Mutating a nanobody against a SnoaL-like domain protein

The surface covered by the nanobody combined strands, loops and helical segments of a SnoaL-like domain-containing protein from Actinomycetes, and mixed charged side chains with aliphatic and aromatic ones. All structures and outcomes below were computed, not measured in a laboratory.

Target sequence: MTDSALLASLLERVQLLEDKAAIHEVLTAYGPAVDAGDAEAVGELWAEDAVYDVDIRLMEGRDAIMKMVRTRPHQDYIEEGCGHLLDPVHIRVDGDTAVATCHSLLLRRNADSDSFRVWRVSANRFELARIDGSWKIVRRTSRLLDGSTAARDLLASARR

Starting nanobody: QVQLVESGGGLVQAGGSLRLSCAASRRTSLFGGVAWFRQAPGKEREFVAKISMSDGSTTYGDSVKGRFTISRDKGKNTVYLQMDSLKPEDTAVYYCAAMAWESDGNDEEYFDYWGQGTQVTVSS

The two are predicted to dock like this:
């Protein structure tokens, strides 16, 4: 292996590690941004024409996702107390695109108490692309883990 | 796409009972909550009852407390409204509604999906 070939190999490996780290930062920023009600910060995570497909809701475009943050019932959740949490994300990078899978938890504060409840446990698949030098979410599919095959199939897609 | 279909309406004598059903095209666990509203002729649509899908808690309008009970069929697509001790004032079209995400609000604006309604008529 020539020194030039070795250098190219090392640069490729470093790029992969940097890409996984950047994608991890994008994905983990969502919960804090959405719980802070920061629609602009949320919007920066998504491609302009991104799709967020959540069971019975479909948000087409960055603007629709930002509108969700600015309006009810999300504003009610913030006022009452909530948390949008992801577990550790499994990321696969292929050049300028990537796929990530994880679970998500939606926690909500109970009215008239100091306790929180786990409302939703969902499977998530993210599709990302490098756009103008930054990783952006192009599509997020979320399915409630309610025993149906849809959510399980979504998680299983990580092996393929 | 979510569809809600009400059934169980009809004519009943005052003091009688009816049970309304709301069949959803999706499992009710996917909603934040399901509610019943009603609209009498010439009046605004009013909140009747709501069940939260996250903890099963229920909320009732003042005019129906103690007489109506909202419930759900666990693991299924159906929410019920049991209406007991019916009065002529309960005559209305009853609508099933669902919110995509849970909210403590009971106004119409919190509900994203609506059925076409079922008529309930209570004769004196």
């Amino acid at each position: 292996m020539t020194d030039s070939a070795l250098l190219a190999s090392l640069l490729e490996r470093v790029q992969l590690l940097e890409d996984k780290a950047a994608i991890h930062e994008v994905l983990t920023a969502y919960g804090p941004a959405v719980d802070a009600g920061d629609a602009e910060a949320v919007g920066e995570l998504w491609a302009e024409d991104a799709v967020y497909d959540v069971d019975i809701r479909l948000m087409e475009g960055r603007d629709a996702i930002m509108k969700m943050v600015r309006t009810r019932p999300h504003q009610d959740y913030i006022e009452e107390g909530c948390g949008h949490l992801l577990d550790p994300v499994h990321i696969r990078v292929d050049g300028d695109t990537a796929v990530a899978t994880c679970h998500s938890l939606l926690l909500r504060r109970n009215a008239d108490s100091d306790s929180f409840r786990v409302w939703r446990v969902s499977a998530n698949r993210f599709e990302l692309a490098r756009i103008d030098g930054s990783w952006k979410i192009v599509r997020r599919t979320s399915r409630l883990l309610d025993g149906s095959t849809a959510a399980r199939d979504l998680l299983a897609s990580a092996r393929r | 796409q979510v569809q809600l279909v009400e059934s169980g309406g009809g004519l009943v004598q005052a003091g009688g009972s009816l049970r309304l059903s709301c069949a959803a095209s999706r499992r009710t666990s996917l909603f934040g909550g399901v509610a019943w509203f009603r609209q009498a002729p010439g009046k605004e649509r009013e909140f009747v009852a709501k069940i939260s899908m996250s903890d099963g808690s229920t909320t009732y309008g003042d005019s129906v407390k103690g007489r109506f009970t909202i419930s759900r069929d666990k693991g299924k697509n159906t929410v019920y409204l049991q209406m007991d001790s019916l009065k002529p004032e309960d005559t209305a079209v009853y609508y099933c509604a669902a919110m995509a995400w849970e909210s403590d609000g009971n106004d119409e604006e919190y509900f994203d999906y609506w059925g076409q309604g079922t008529q309930v008529t209570v004769s004196s």

Numbering was sequential along each chain, without an antibody scheme. Each step mutated the binder and was compared with the template, the best design so far.

The first step combined Phe31→Ala in CDR1 with Asp55→Trp in CDR2. Phe31 had rested against target Ile56, while the binder's Asp55 had no steady contact. The variant was predicted to bind far more loosely than the template. It could not be placed reliably on the target, so contacts offered no explanation and neither mutation could be singled out.

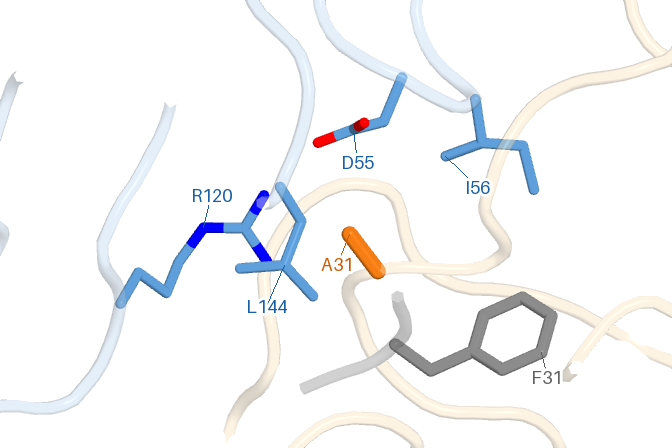
Phe31→Ala near target Asp55, Ile56, Arg120 and Leu144, with the old side chain gray, the new one orange and target residues blue. Here and below, any dashes link polar atoms that lie close in one sampled model; only those that persist from model to model count as bonds in the text.

Next came Arg26→Trp and Leu30→Val in CDR1. Arg26 had touched target Ile56, and Leu30 target Asp55, Ile56 and Leu144. With both introduced, predicted binding improved, and this became the template. Trp26 and Val30 each lay against target Asp55 and Ile56. An indole may have covered this loop better than arginine did, although the credit belonged to the pair.

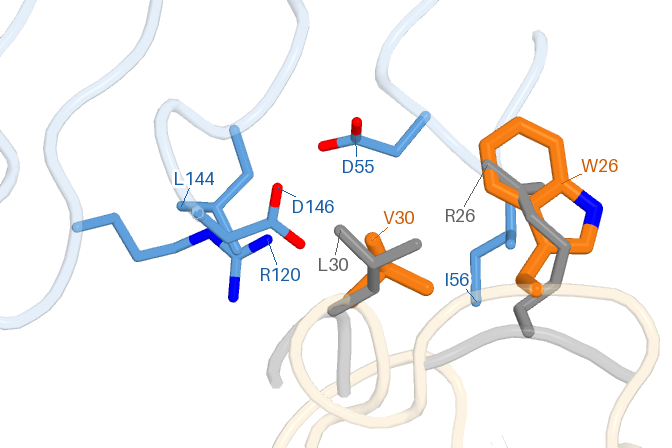
Arg26→Trp and Leu30→Val near target Asp55, Ile56 and Leu144.

Ala100→Leu enlarged a CDR3 residue that had only grazed target Ile56 and Arg57. According to the model, it probably lowered affinity. Leucine pressed more fully against both residues, so the extra contact may have amounted to crowding.

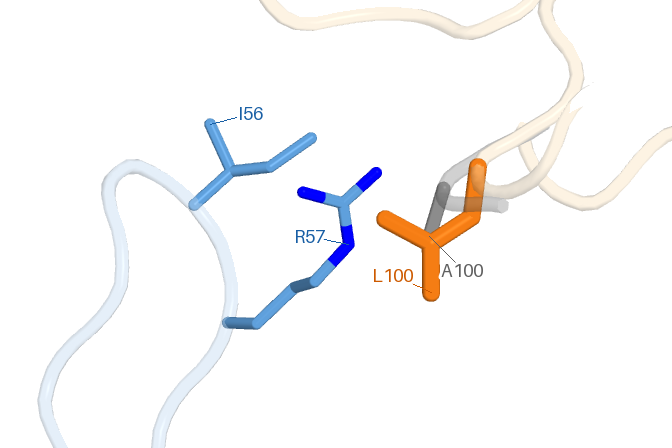
Ala100→Leu beside target Ile56 and Arg57.

Ser54→Gly removed a CDR2 side chain that had leaned on target Trp119. Its influence on predicted binding was neutral, and the template was retained. Glycine hardly reached the indole, suggesting that this small contact contributed little.

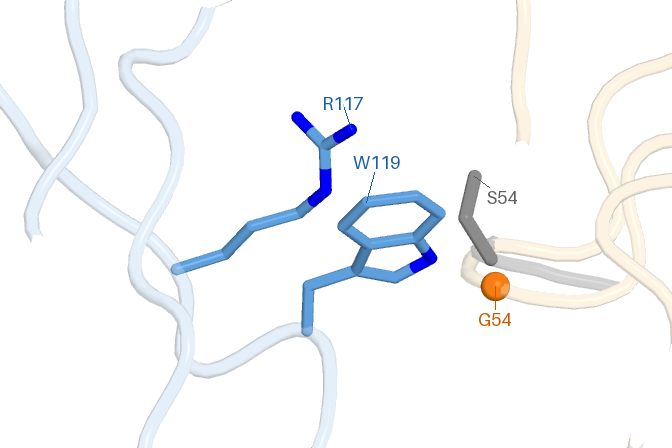
Ser54→Gly beside target Arg117 and Trp119.

Tyr110→Phe took the hydroxyl from a CDR3 residue with no steady target contact in the template. The resulting sequence was modelled as binding about as tightly, and was not adopted. Phenylalanine likewise found no lasting partner, so the hydroxyl appeared dispensable.

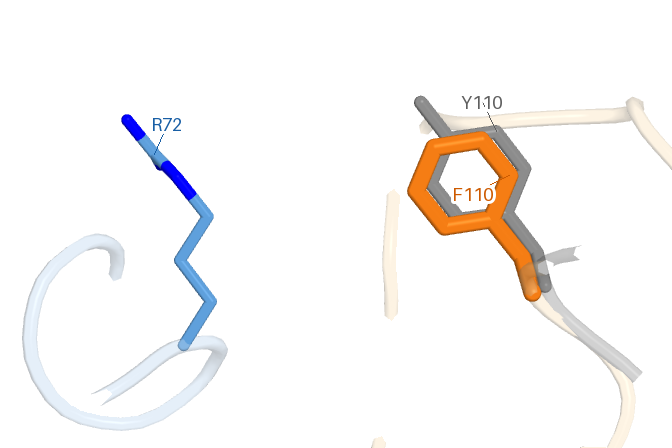
Tyr110→Phe near target Arg72.

Arg27→Lys in CDR1 was paired with Tyr113→Leu in CDR3. Arg27 had hydrogen-bonded to the backbone of target Asp146 and touched Ser148, while Tyr113 had met target Ile56. The variant was predicted to be a looser binder than the template. Lysine kept the backbone bond but left Ser148; leucine still reached Ile56, but the binder's Val30 no longer did. Either mutation could have been responsible.

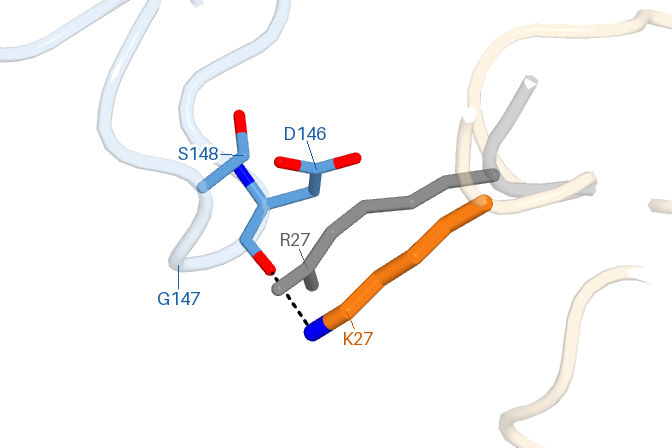
Arg27→Lys near target Asp146, Gly147 and Ser148.

Arg27→Leu then changed the same contact with target Asp146 and Ser148 on its own. With leucine introduced, computed binding weakened. The new side chain lay against Asp146 without the hydrogen bond, suggesting that a nonpolar group was a poor substitute beside this acidic loop.

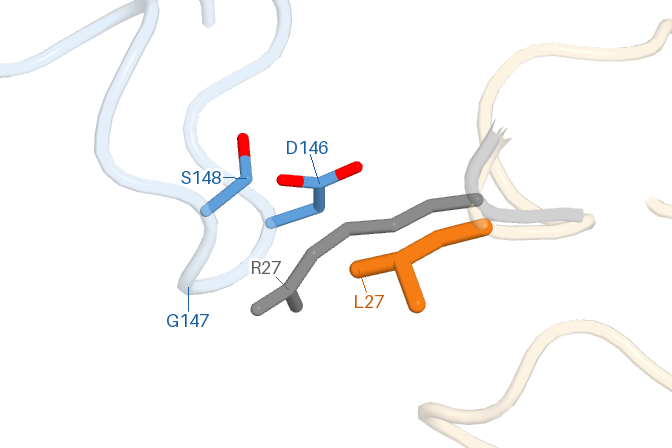
Arg27→Leu near target Asp146, Gly147 and Ser148.

Glu102→Gly removed a CDR3 side chain that had formed a salt bridge with target Arg108 and touched Trp119, while its backbone bonded to Tyr77. In the model this probably raised affinity, and it was carried forward. Glycine kept the Tyr77 bond, and the binder's Met53 and Ser54 gained hydrogen bonds to target Trp119 and Arg117, respectively. Removing the glutamate may have let CDR2 settle against that strand, outweighing the lost salt bridge.

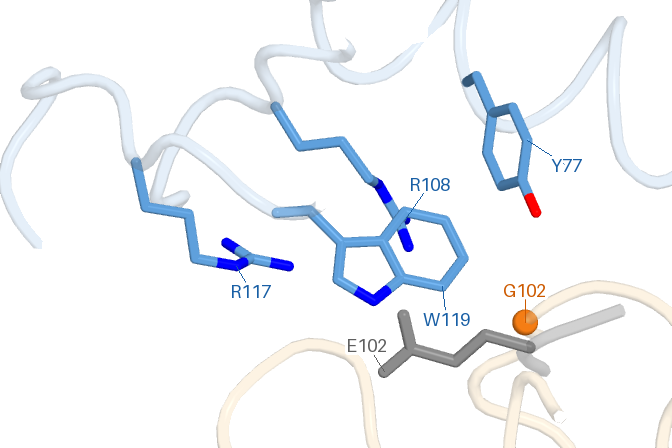
Glu102→Gly among target Tyr77, Arg108, Arg117 and Trp119.

Asp55→Gly altered a binder residue that now rested against target Arg117. The mutation was predicted to disfavor binding. Glycine made no steady contact, and the backbone bonds from binder Met53 and Ser54 disappeared. Aspartate may have steadied CDR2 beside the positive arginine, whereas glycine left it more flexible.

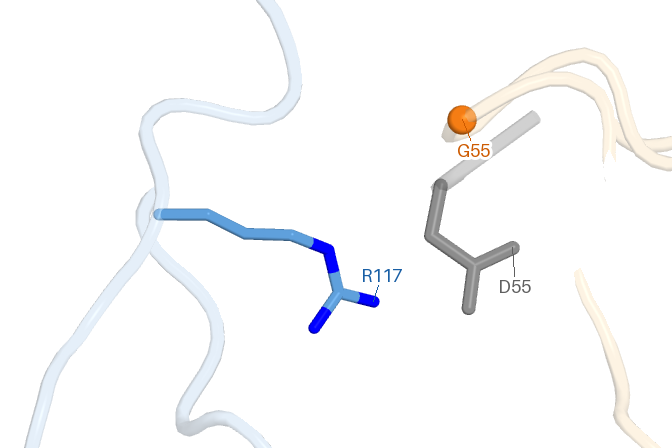
Binder Asp55→Gly beside target Arg117.

Trp101→Tyr exchanged the CDR3 aromatic that had lain against target Val54, Arg57 and Pro73. The sequence containing it bound more loosely in the prediction. Tyrosine hydrogen-bonded to Arg57 and touched Pro73 and Tyr77, but left Val54, and binder Met53 lost its backbone bond. The larger indole probably filled this partly hydrophobic site better.

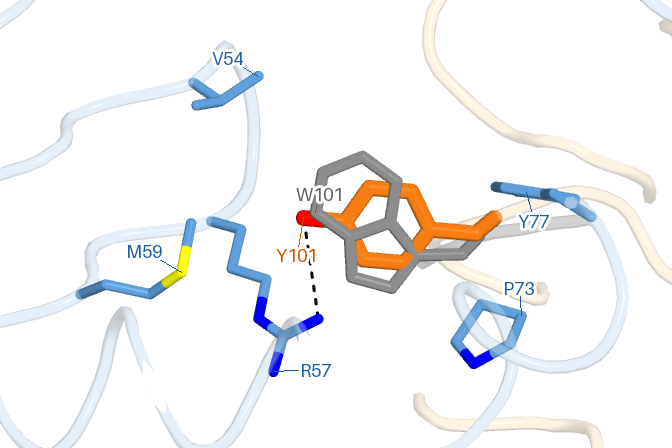
Trp101→Tyr among target Val54, Arg57, Met59, Pro73 and Tyr77.

Met53→Tyr changed the CDR2 residue whose backbone had bonded to target Trp119. This variant was expected to bind less tightly than the template. Tyrosine only brushed Trp119, without that bond, and a new salt bridge between binder Asp112 and target Arg57 did not compensate. The rigid ring may have displaced the loop.

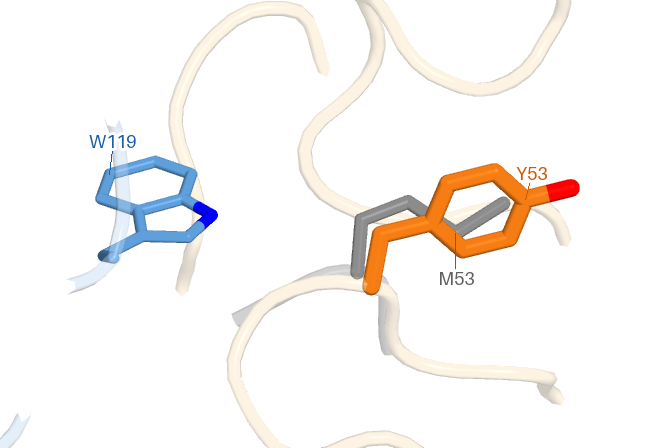
Met53→Tyr beside target Trp119.

Arg27→Glu reversed the charge of a residue that by now formed both a salt bridge and a hydrogen bond with target Asp146. Once it was introduced, predicted binding weakened sharply. Glutamate placed a negative charge near Asp146, binder Ser29 lost its bond to that residue, and the CDR2 backbone bonds went too. Repulsion plausibly explained why this was more damaging than the neutral leucine had been.

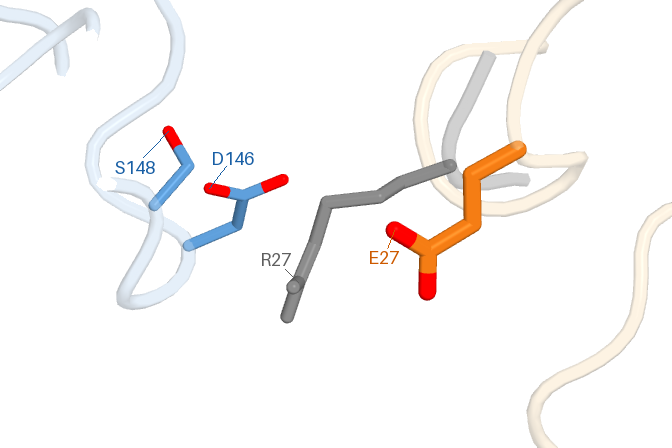
Arg27→Glu near target Asp146 and Ser148.

Gly32→Val added a side chain where CDR1 had scarcely touched target Trp119. The model indicated that affinity probably fell. Valine made fuller contact with Trp119, so the contacts did not explain the loss; a branched residue may have strained a backbone suited to glycine.

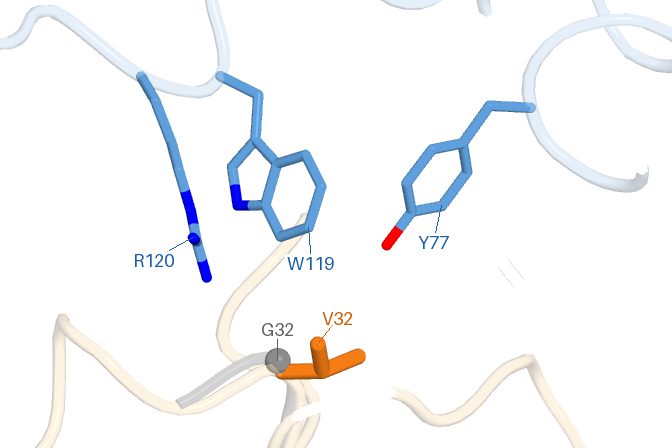
Gly32→Val near target Tyr77, Trp119 and Arg120.

Tyr113→Arg replaced a ring that made only slight contact with target Ile56 in this template. The change disfavored binding in the calculation. Arginine lay against Ile56 and bonded to its backbone, but binder Arg27 and Met53 lost hydrogen bonds and Val30 left Ile56. The local gain apparently came with a poorer fit elsewhere.

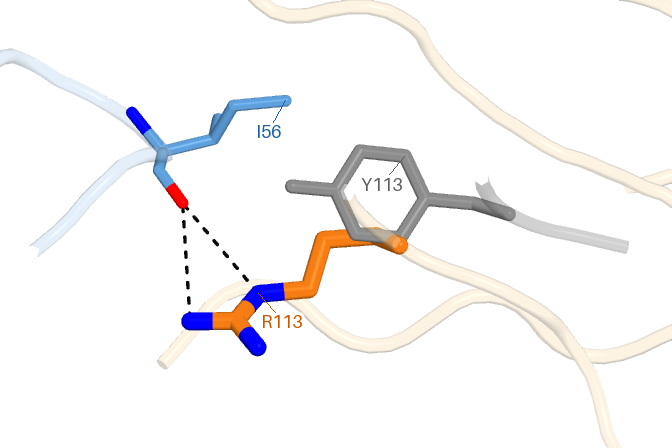
Tyr113→Arg beside target Ile56.

Ser103→Phe put an aromatic ring at a CDR3 position that lacked steady target contact in the template. The new sequence was predicted to bind far more tightly and became the template. Phenylalanine lay against target Arg72 and Pro73, while binder Trp101 reached Met59 and binder Asp104 formed a salt bridge with Arg108. The ring probably buried surface on the proline and arginine that serine had been too small to cover.

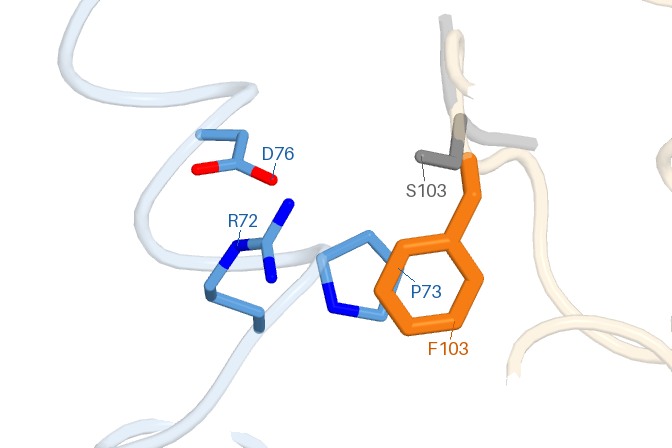
Ser103→Phe near target Arg72, Pro73 and Asp76.

The best design overall carried Arg26→Trp, Leu30→Val, Glu102→Gly and Ser103→Phe. Its interface was modelled with confidence, and its predicted binding was far stronger than that of the starting nanobody.

Final nanobody: QVQLVESGGGLVQAGGSLRLSCAASWRTSVFGGVAWFRQAPGKEREFVAKISMSDGSTTYGDSVKGRFTISRDKGKNTVYLQMDSLKPEDTAVYYCAAMAWGFDGNDEEYFDYWGQGTQVTVSS

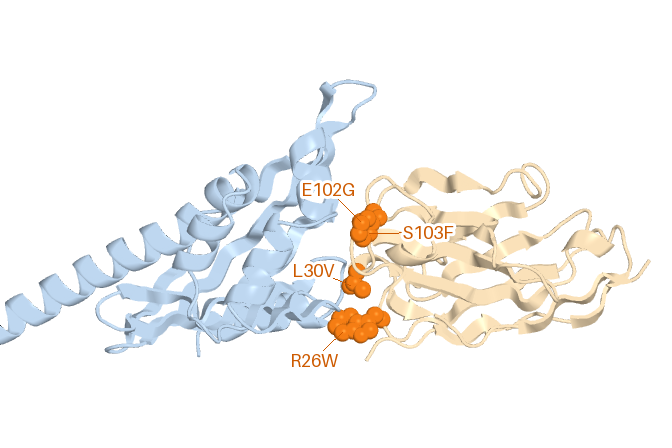
The final complex, with the target pale blue, the binder pale orange and side chains that differ from the start as orange spheres.

Taken together, the predictions favored nonpolar cover for target Ile56, supplied by binder Trp26, Val30, Phe31 and Tyr113, although their separate shares were not resolved. Target Asp146 was best met by arginine at binder position 27, with Ser29 bonding alongside. In CDR3, the predictions favored large aromatics around target Pro73: Trp101 toward Arg57 and Met59, and Phe103 toward Arg72. Glycine at binder position 102, with Met53 and Asp55 retained, appeared to let CDR2 hydrogen-bond along target Arg117 and Trp119. The Ser54 side chain and Tyr110 hydroxyl mattered little in the templates tested.

The predictions argued most strongly against an acid at binder position 27, and also against leucine there, added bulk at 32 and 100, tyrosine at 53 or 101, glycine at 55 and arginine at 113. An added local contact was often a poor trade when the surrounding loops lost theirs.